# Mutating a minibinder against an AraC-type dimerisation domain

A strand tyrosine, offering both an aromatic ring and backbone hydrogen bonds, distinguishes the binding site on the target, a bacterial AraC-type arabinose-binding/dimerisation domain-containing protein. The starting design is a 72-residue minibinder with one short strand and three helices.

Target sequence: MPTTLFIDTTKLPREKTPGGGERTEILNDALAGAKNVVGTLRWLESGERFAAASSNRHQLLYLMEGEGSITLEGKTHGVTQGMGLYLGPSESATIEAAPGATLKIFHLVVPQIPKFSGAE

Starting binder: GRIIFSMDPLPKNFSKMTEEEFVEEIKKFFEELAEQDKGDSGKEFLKALSKEDITLTGRVLYQLYKEELKRR

The predicted pose of the binder on its target:
């Protein structure tokens, strides 16, 4: 029953992101039956930046296409398709598309698992 | 946080991969994330993800790469 839904990303609404780029939510309960995670597709055009802000959630940013840089802990790293960035709940980073390129990112957000001494 | 080398950009044989094969590569990526983590954050990340979450993530990514190949 819970088989893969066919998702046509060209028909999903794209929203402008403050600071630059566009995004659309492609993995969630409504589209794919994902009850625990939210996945967002993001596009950055030449020189545009996305700030993955500190939050109380886990974040994974997976570079699907293109080239750019990630500034993490005060250091800037060149990154390309196939690489990823993991951020824990209190961490942040900035991602920037290379000049003349589009950077396509899958941004996975996983809700906080409460740190319970008794929940284990 | 850290930057992860998971695999080569767009698996060289992606065009010949089935969805199931690609999902297994994504599962390995998440598992490598957890094993390479210097703290507990990667393991907490994996505890937050069910097998279904990983499978659905891989299927969506597979579909996105298939769409990209059609545009080339």
């Amino acid at each position: 029953m819970p088989t893969t839904l066919f998702i046509d990303t060209t028909k999903l609404p794209r929203e402008k992101t403050p600071g630059g780029g566009e995004r659309t939510e492609i993995l969630n309960d409504a589209l794919a039956g994902a009850k625990n995670v939210v996945g967002t597709l993001r596009w950055l055009e030449s020189g545009e930046r996305f700030a993955a802000a500190s939050s109380n959630r886990h974040q994974l940013l997976y570079l699907m296409e293109g080239e750019g840089s990630i500034t993490l802990e005060g250091k800037t790293h060149g990154v390309t398709q196939g690489m990823g960035l993991y951020l824990g709940p209190s961490e942040s980073a900035t991602i920037e598309a290379a000049p003349g390129a589009t950077l396509k990112i899958f941004h996975l957000v996983v809700p906080q698992i409460p740190k319970f001494s008794g929940a284990e | 946080g850290r930057i992860i080398f998971s695999m080569d950009p767009l698996p060289k044989n992606f065009s010949k991969m089935t969805e199931e094969e690609f999902v297994e590569e994504i599962k390995k990526f998440f598992e490598e994330l957890a094993e390479q983590d210097k703290g507990d954050s990667g393991k907490e990340f994996l505890k937050a993800l069910s097998k279904e979450d990983i499978t659905l993530t891989g299927r969506v990514l597979y579909q996105l790469y298939k769409e990209e190949l059609k545009r080339r």

All structures and outcomes here are computed, and none has been confirmed by experiment. Each variant is compared with the parent sequence, meaning the best design up to that point, and all mutations are in the binder.

## 1. S41T and F45N

The predicted affinity of the S41T/F45N variant comes out far behind that of the parent sequence. In the parent's second helix, Ser41 hydrogen-bonds through its backbone to target Tyr86, while Phe45 rests against target His58, Tyr86 and Val110. The variant cannot be placed reliably on the target. A small polar amide is probably a poor replacement for the phenyl ring, although S41T may share the blame.

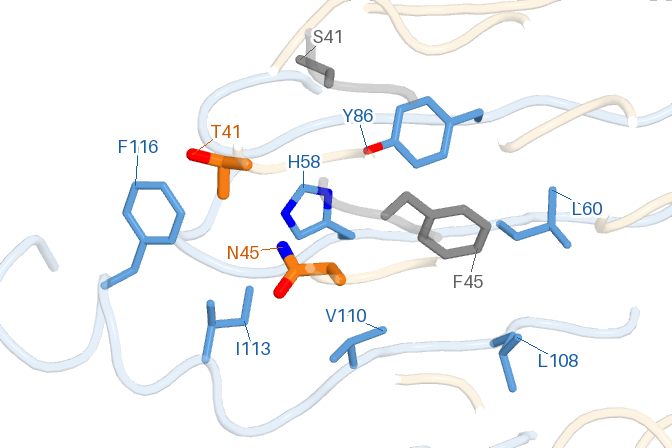
F45N and S41T are shown near target His58, Tyr86 and Val110, with old side chains gray, new ones orange and target residues blue. In every panel, a dashed line is a polar contact in that particular model; the text goes by what most predictions agree on, which may be fewer bonds.

## 2. I4V and L10Q

Variant I4V/L10Q has a modelled affinity similar to that of the parent, which is retained. In the binder's strand, Ile4 pairs its backbone with target Gly84, whereas Val4 only grazes target Met83, Gly84 and Leu85. Binder loop position 10 makes no lasting contact as either residue. Contacts gained and lost elsewhere may offset one another.

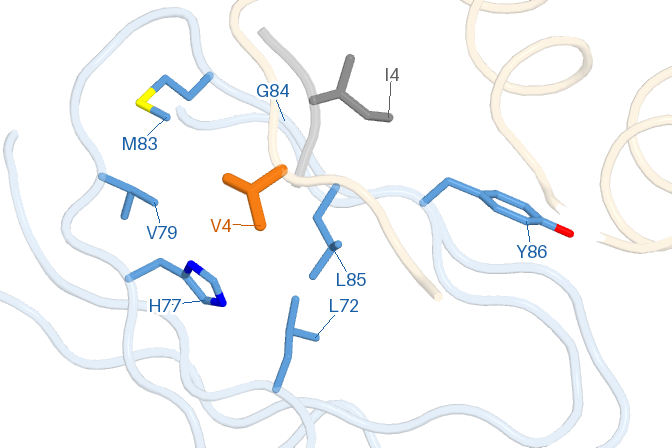
I4V is shown with target Met83, Gly84 and Leu85.

## 3. L33Y and F45T

Together, L33Y and F45T seem to hurt predicted binding severely. Binder Leu33, in the first helix, and Phe45 both lean on target Tyr86 in the parent, but the variant has no dependable binding mode. Threonine may cover too little of this patch, or the larger tyrosine may crowd it; the pair cannot separate these explanations.

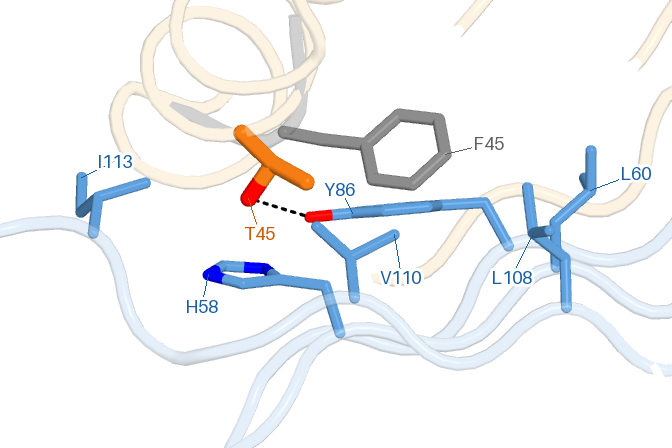
F45T is shown among target His58, Leu60, Tyr86 and Val110.

## 4. F45W

In silico, the affinity of the F45W variant declines relative to the parent sequence. Tryptophan keeps the contacts with target His58 and Tyr86 but gives up Val110. The backbone hydrogen bonds from binder Ser41 and Ala48 to target Tyr86 and Asn36 also disappear. The double ring may be too bulky to let the second helix seat properly, which suggests that hydrophobicity alone is insufficient here.

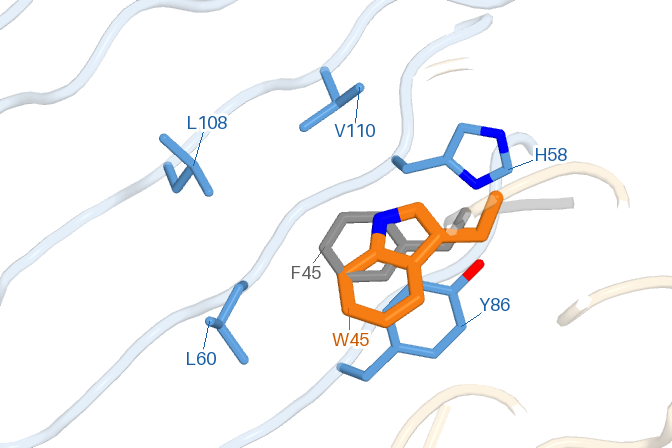
F45W is shown beside target His58, Tyr86 and Val110.

## 5. Y65F

The binder bearing Y65F is predicted to stick to the target better than its parent does. Position 65, in the third helix, lies against target Met64 before and after, so the contacts do not explain the gain. One possibility is that removing the hydroxyl spares the cost of stripping water from it beside a nonpolar side chain. Y65F is carried forward.

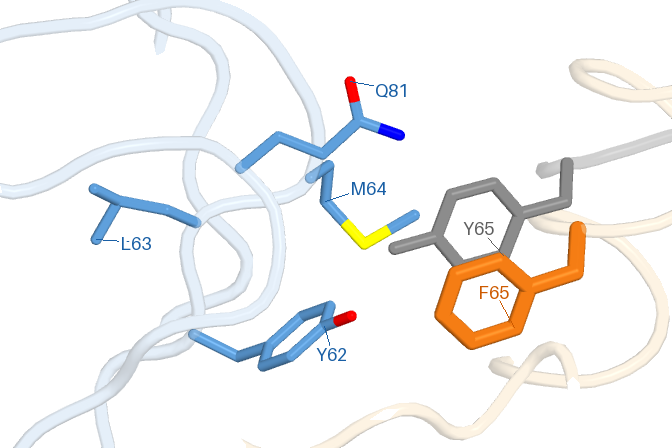
Y65F is shown near target Tyr62 and Met64.

## 6. R2Q and F30L

Set against the parent sequence, the computed affinity of R2Q/F30L comes out about even. Near the binder's N-terminus, Gln2 replaces the arginine's salt bridge to target Glu73 with a hydrogen bond and still touches target Leu72 and Glu91. In the first helix, Leu30 merely brushes target Leu60, on which the phenylalanine rests. Neither the charge nor the ring appears essential, and the parent stays.

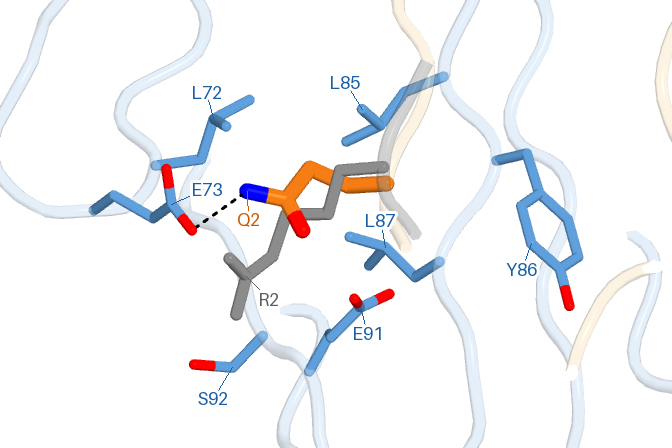
R2Q is shown with target Leu72, Glu73 and Glu91.

## 7. M7S and F45Q

Variant M7S/F45Q has a far lower predicted affinity than the parent. In the parent, binder loop residue Met7 lies against target Tyr62 and makes backbone hydrogen bonds to it and to Gly82, while binder Phe45 covers the patch around target Tyr86. No trustworthy complex emerges for the variant. Both mutations trade nonpolar surface for polar groups, so either could be responsible.

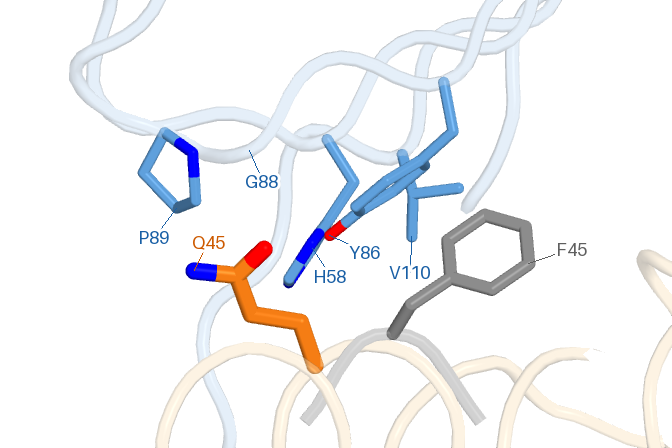
F45Q, with the variant laid onto the parent's pose, is shown near target His58, Tyr86 and Val110.

## 8. A48I

A48I seems to weaken binding in the model. Ala48, late in the binder's second helix, hydrogen-bonds through its backbone to target Asn36. Isoleucine touches target Ile113 instead, and neighboring binder Leu49 loses target Val110. The branched side chain may displace the helix end, costing more than its new contact returns.

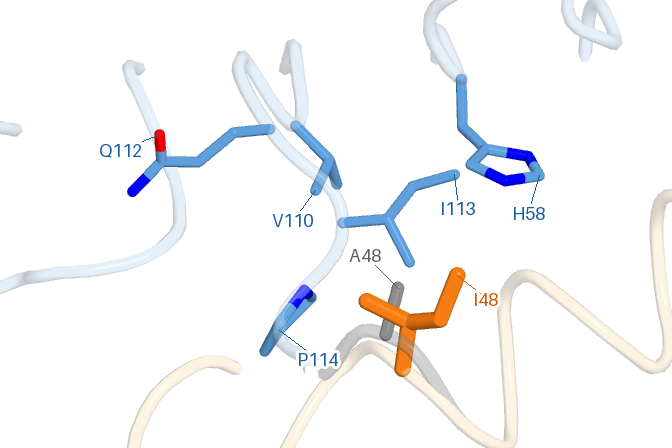
A48I is shown with target Val110 and Ile113.

## 9. I3V

In silico, the affinity of I3V improves over the parent sequence. Binder Ile3, which faces target Ile70, Leu72 and His77 in the starting model, pairs its backbone with target Tyr86 in the current parent. Valine preserves that pairing and also nestles against the tyrosine, perhaps because a smaller beta-branched residue fits better while still favoring a strand. A distant salt bridge from binder Arg71 to target Glu65 also appears and may contribute. I3V joins the parent.

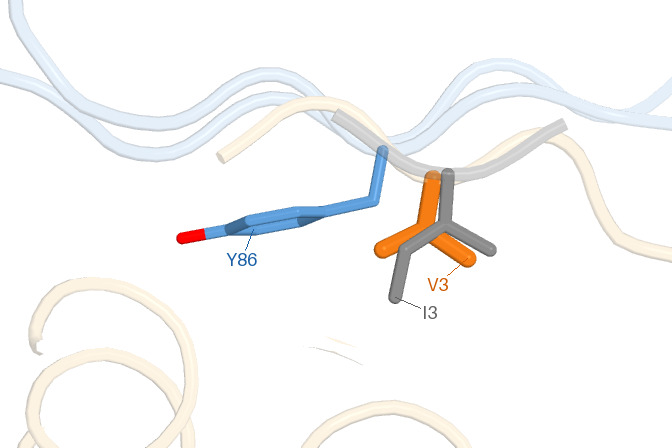
I3V is shown beside target Tyr86.

## 10. F45E and D53E

The binder bearing F45E and D53E is expected to hold the target far more weakly than the parent. In the parent, Phe45 meets target His58, Tyr86 and Val110, and Asp53, in the third helix, hydrogen-bonds to target Asn36 and touches Val37. The variant's placement is too uncertain to assign contacts. Burying a carboxylate at position 45 is a plausible cause, although the longer acid at 53 may also matter.

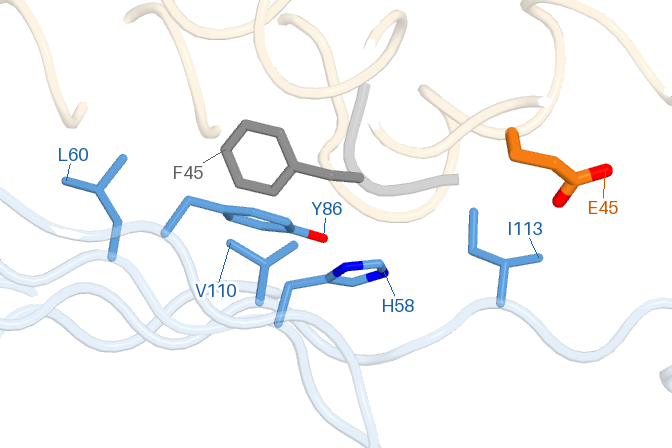
F45E, with the variant superimposed on the parent's pose, is shown among target His58, Tyr86 and Val110.

## 11. V3L

The modelled affinity of V3L comes out behind that of the parent sequence. Leucine loses the valine's backbone pairing and packing with target Tyr86 and only skims target Gly84 and Leu85. Binder Arg2 also loses its backbone hydrogen bond to target Glu91. Because isoleucine, of the same size, can maintain the pairing, the loss of beta-branching is a likelier cause than bulk alone.

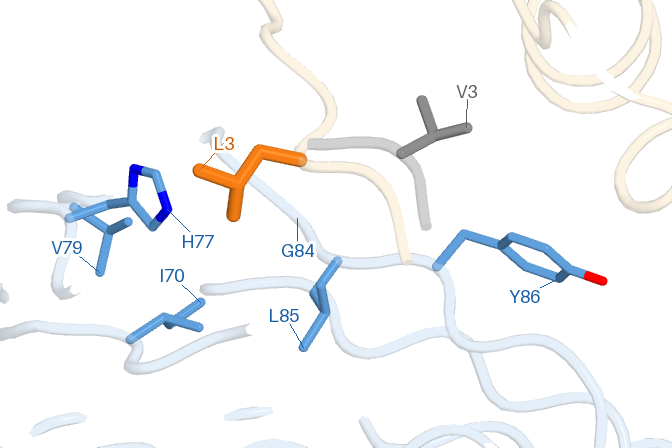
V3L is shown with target Gly84, Leu85 and Tyr86.

## 12. L49Q

Variant L49Q has a lower computed affinity than the parent. Leu49, in the loop between the binder's second and third helices, touches target Val110. Glutamine keeps that contact and adds target Val37, so lost contacts do not account for the decline. A polar amide between valines probably sheds water without finding a hydrogen-bond partner.

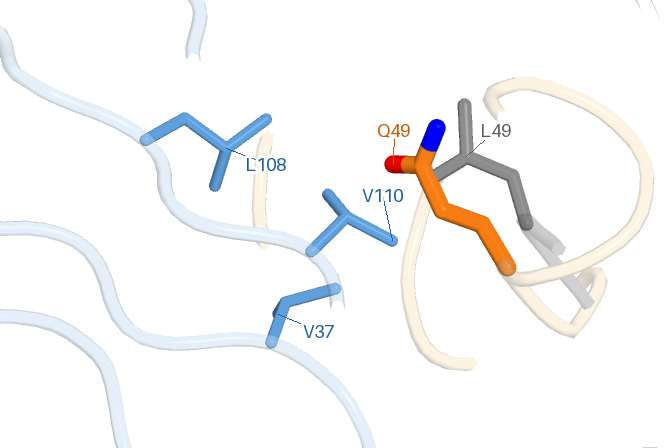
L49Q is shown near target Val37, Leu108 and Val110.

## 13. R2P and I4F

R2P and I4F together seem to help predicted binding. Binder Pro2 stays against target Leu72 and Glu91 but lacks the arginine's salt bridge to target Glu73. In the binder's strand, Phe4 keeps the isoleucine's contacts with target Leu72 and His77 and extends to Ile70 and Leu85. Fuller coverage of this largely hydrophobic patch could explain the gain, as could a stiffer N-terminus, but neither mutation is tested alone. Both are carried forward.

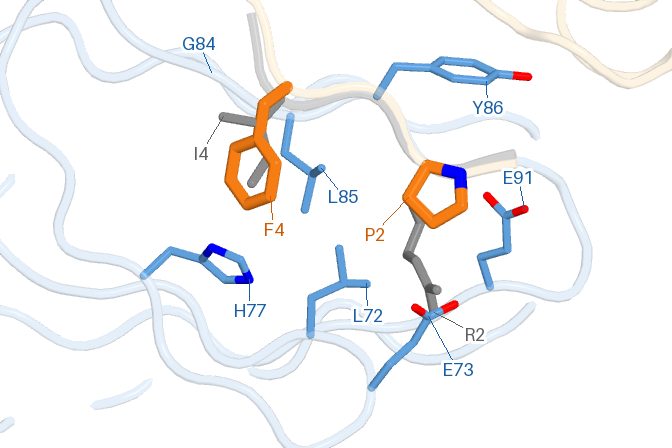
R2P and I4F are shown with target Leu72, His77, Leu85 and Glu91.

## 14. R59L

In silico, the affinity of R59L is on par with the parent sequence, which remains unchanged. Arg59, in the binder's third helix, scarcely reaches target Thr3, whereas leucine settles against target Leu5. Binder Gln63 meanwhile loses target Phe6, so the exchange along the target's N-terminal segment may bring little net benefit.

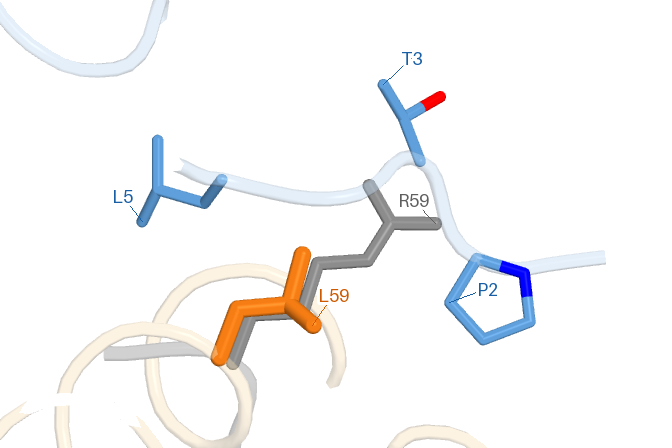
R59L is shown near target Pro2, Thr3 and Leu5.

## 15. G42F and R59W

The binder bearing G42F and R59W is predicted to stick far worse than the parent. In the second helix, Gly42 only grazes target Tyr86, while phenylalanine presses on it and on target Leu60. Binder Trp59 spreads over target Pro2, Leu5, Phe6 and Ile7. However, binder Phe5, Leu33 and Asp53 lose interactions with target Tyr62, Tyr86 and Asn36, respectively. The added bulk may disturb the established interface, though either mutation could be the cause.

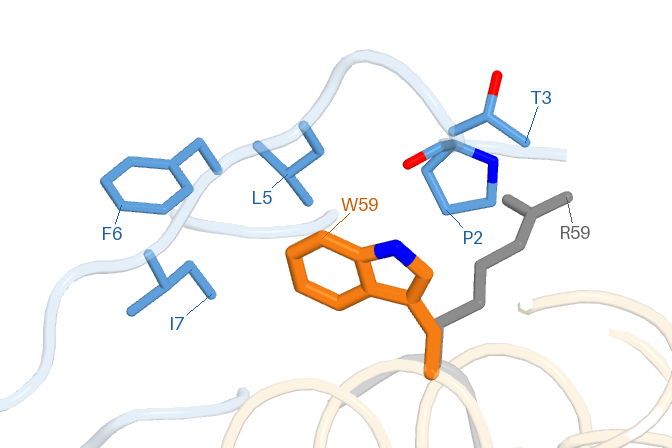
R59W is shown with target Pro2, Leu5, Phe6 and Ile7.

## 16. F45M and L61W

The predicted affinity of F45M/L61W comes out ahead of the parent's. Binder Met45 retains target His58, Tyr86 and Val110 and adds Leu60. In the third helix, Trp61 keeps the leucine's contact with target Phe106 and also reaches Tyr62 and Leu108. A flexible nonpolar chain and a broad ring may together fill this face more completely, outweighing the lost hydrogen bond from binder Asp53 to the side chain of target Asn36. Their separate contributions are unknown, and both are kept.

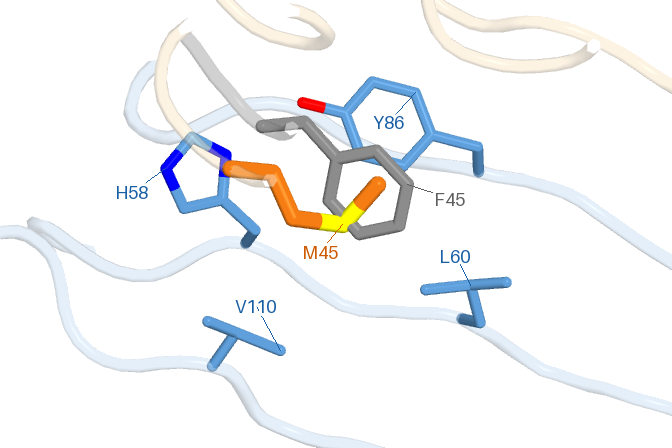
F45M is shown among target His58, Leu60, Tyr86 and Val110.

## What the predictions favor

The best design combines R2P, I3V, I4F, F45M, L61W and Y65F. Its predicted binding is far better than that of the starting design, and its interface is modelled with confidence.

Final binder: GPVFFSMDPLPKNFSKMTEEEFVEEIKKFFEELAEQDKGDSGKEMLKALSKEDITLTGRVWYQLFKEELKRR

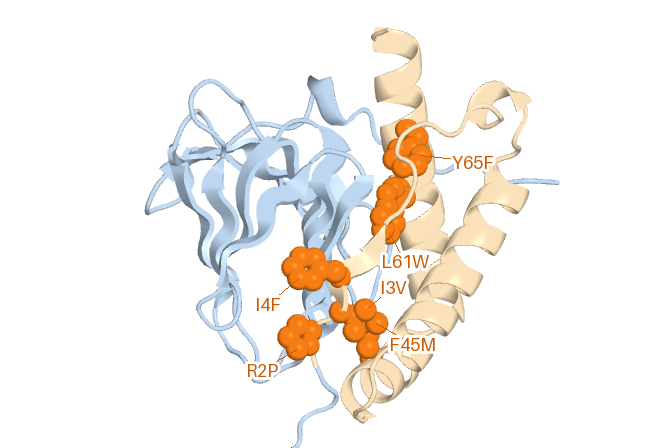
The final complex is shown with the target pale blue, the binder pale orange and the side chains that differ from the start as orange spheres.

The predictions favor a binder that pairs a short strand with target Gly84 and Tyr86 and covers the neighboring hydrophobic surface with helices. In that strand, they prefer a small beta-branched residue at position 3 and, alongside Pro2, an aromatic ring at position 4 facing target Ile70, Leu72, His77 and Leu85.

Binder position 45 appears to need a nonpolar side chain of moderate size, phenylalanine or methionine, against target His58, Tyr86 and Val110. Nearby, the binder does better with a small Ala48 and a nonpolar Leu49. In the third helix, the favored residues are Phe65 against target Met64 and, together with Met45, Trp61 against target Tyr62, Phe106 and Leu108.

The predictions disfavor leucine at binder position 3, tryptophan at 45, isoleucine at 48, glutamine at 49 and large rings at 42 and 59 together. Every variant with a polar or charged residue at 45 fares far worse, although each carries a second mutation. Added contacts seem to pay off only when their chemistry suits the surface and the strand pairing and helix packing remain largely intact.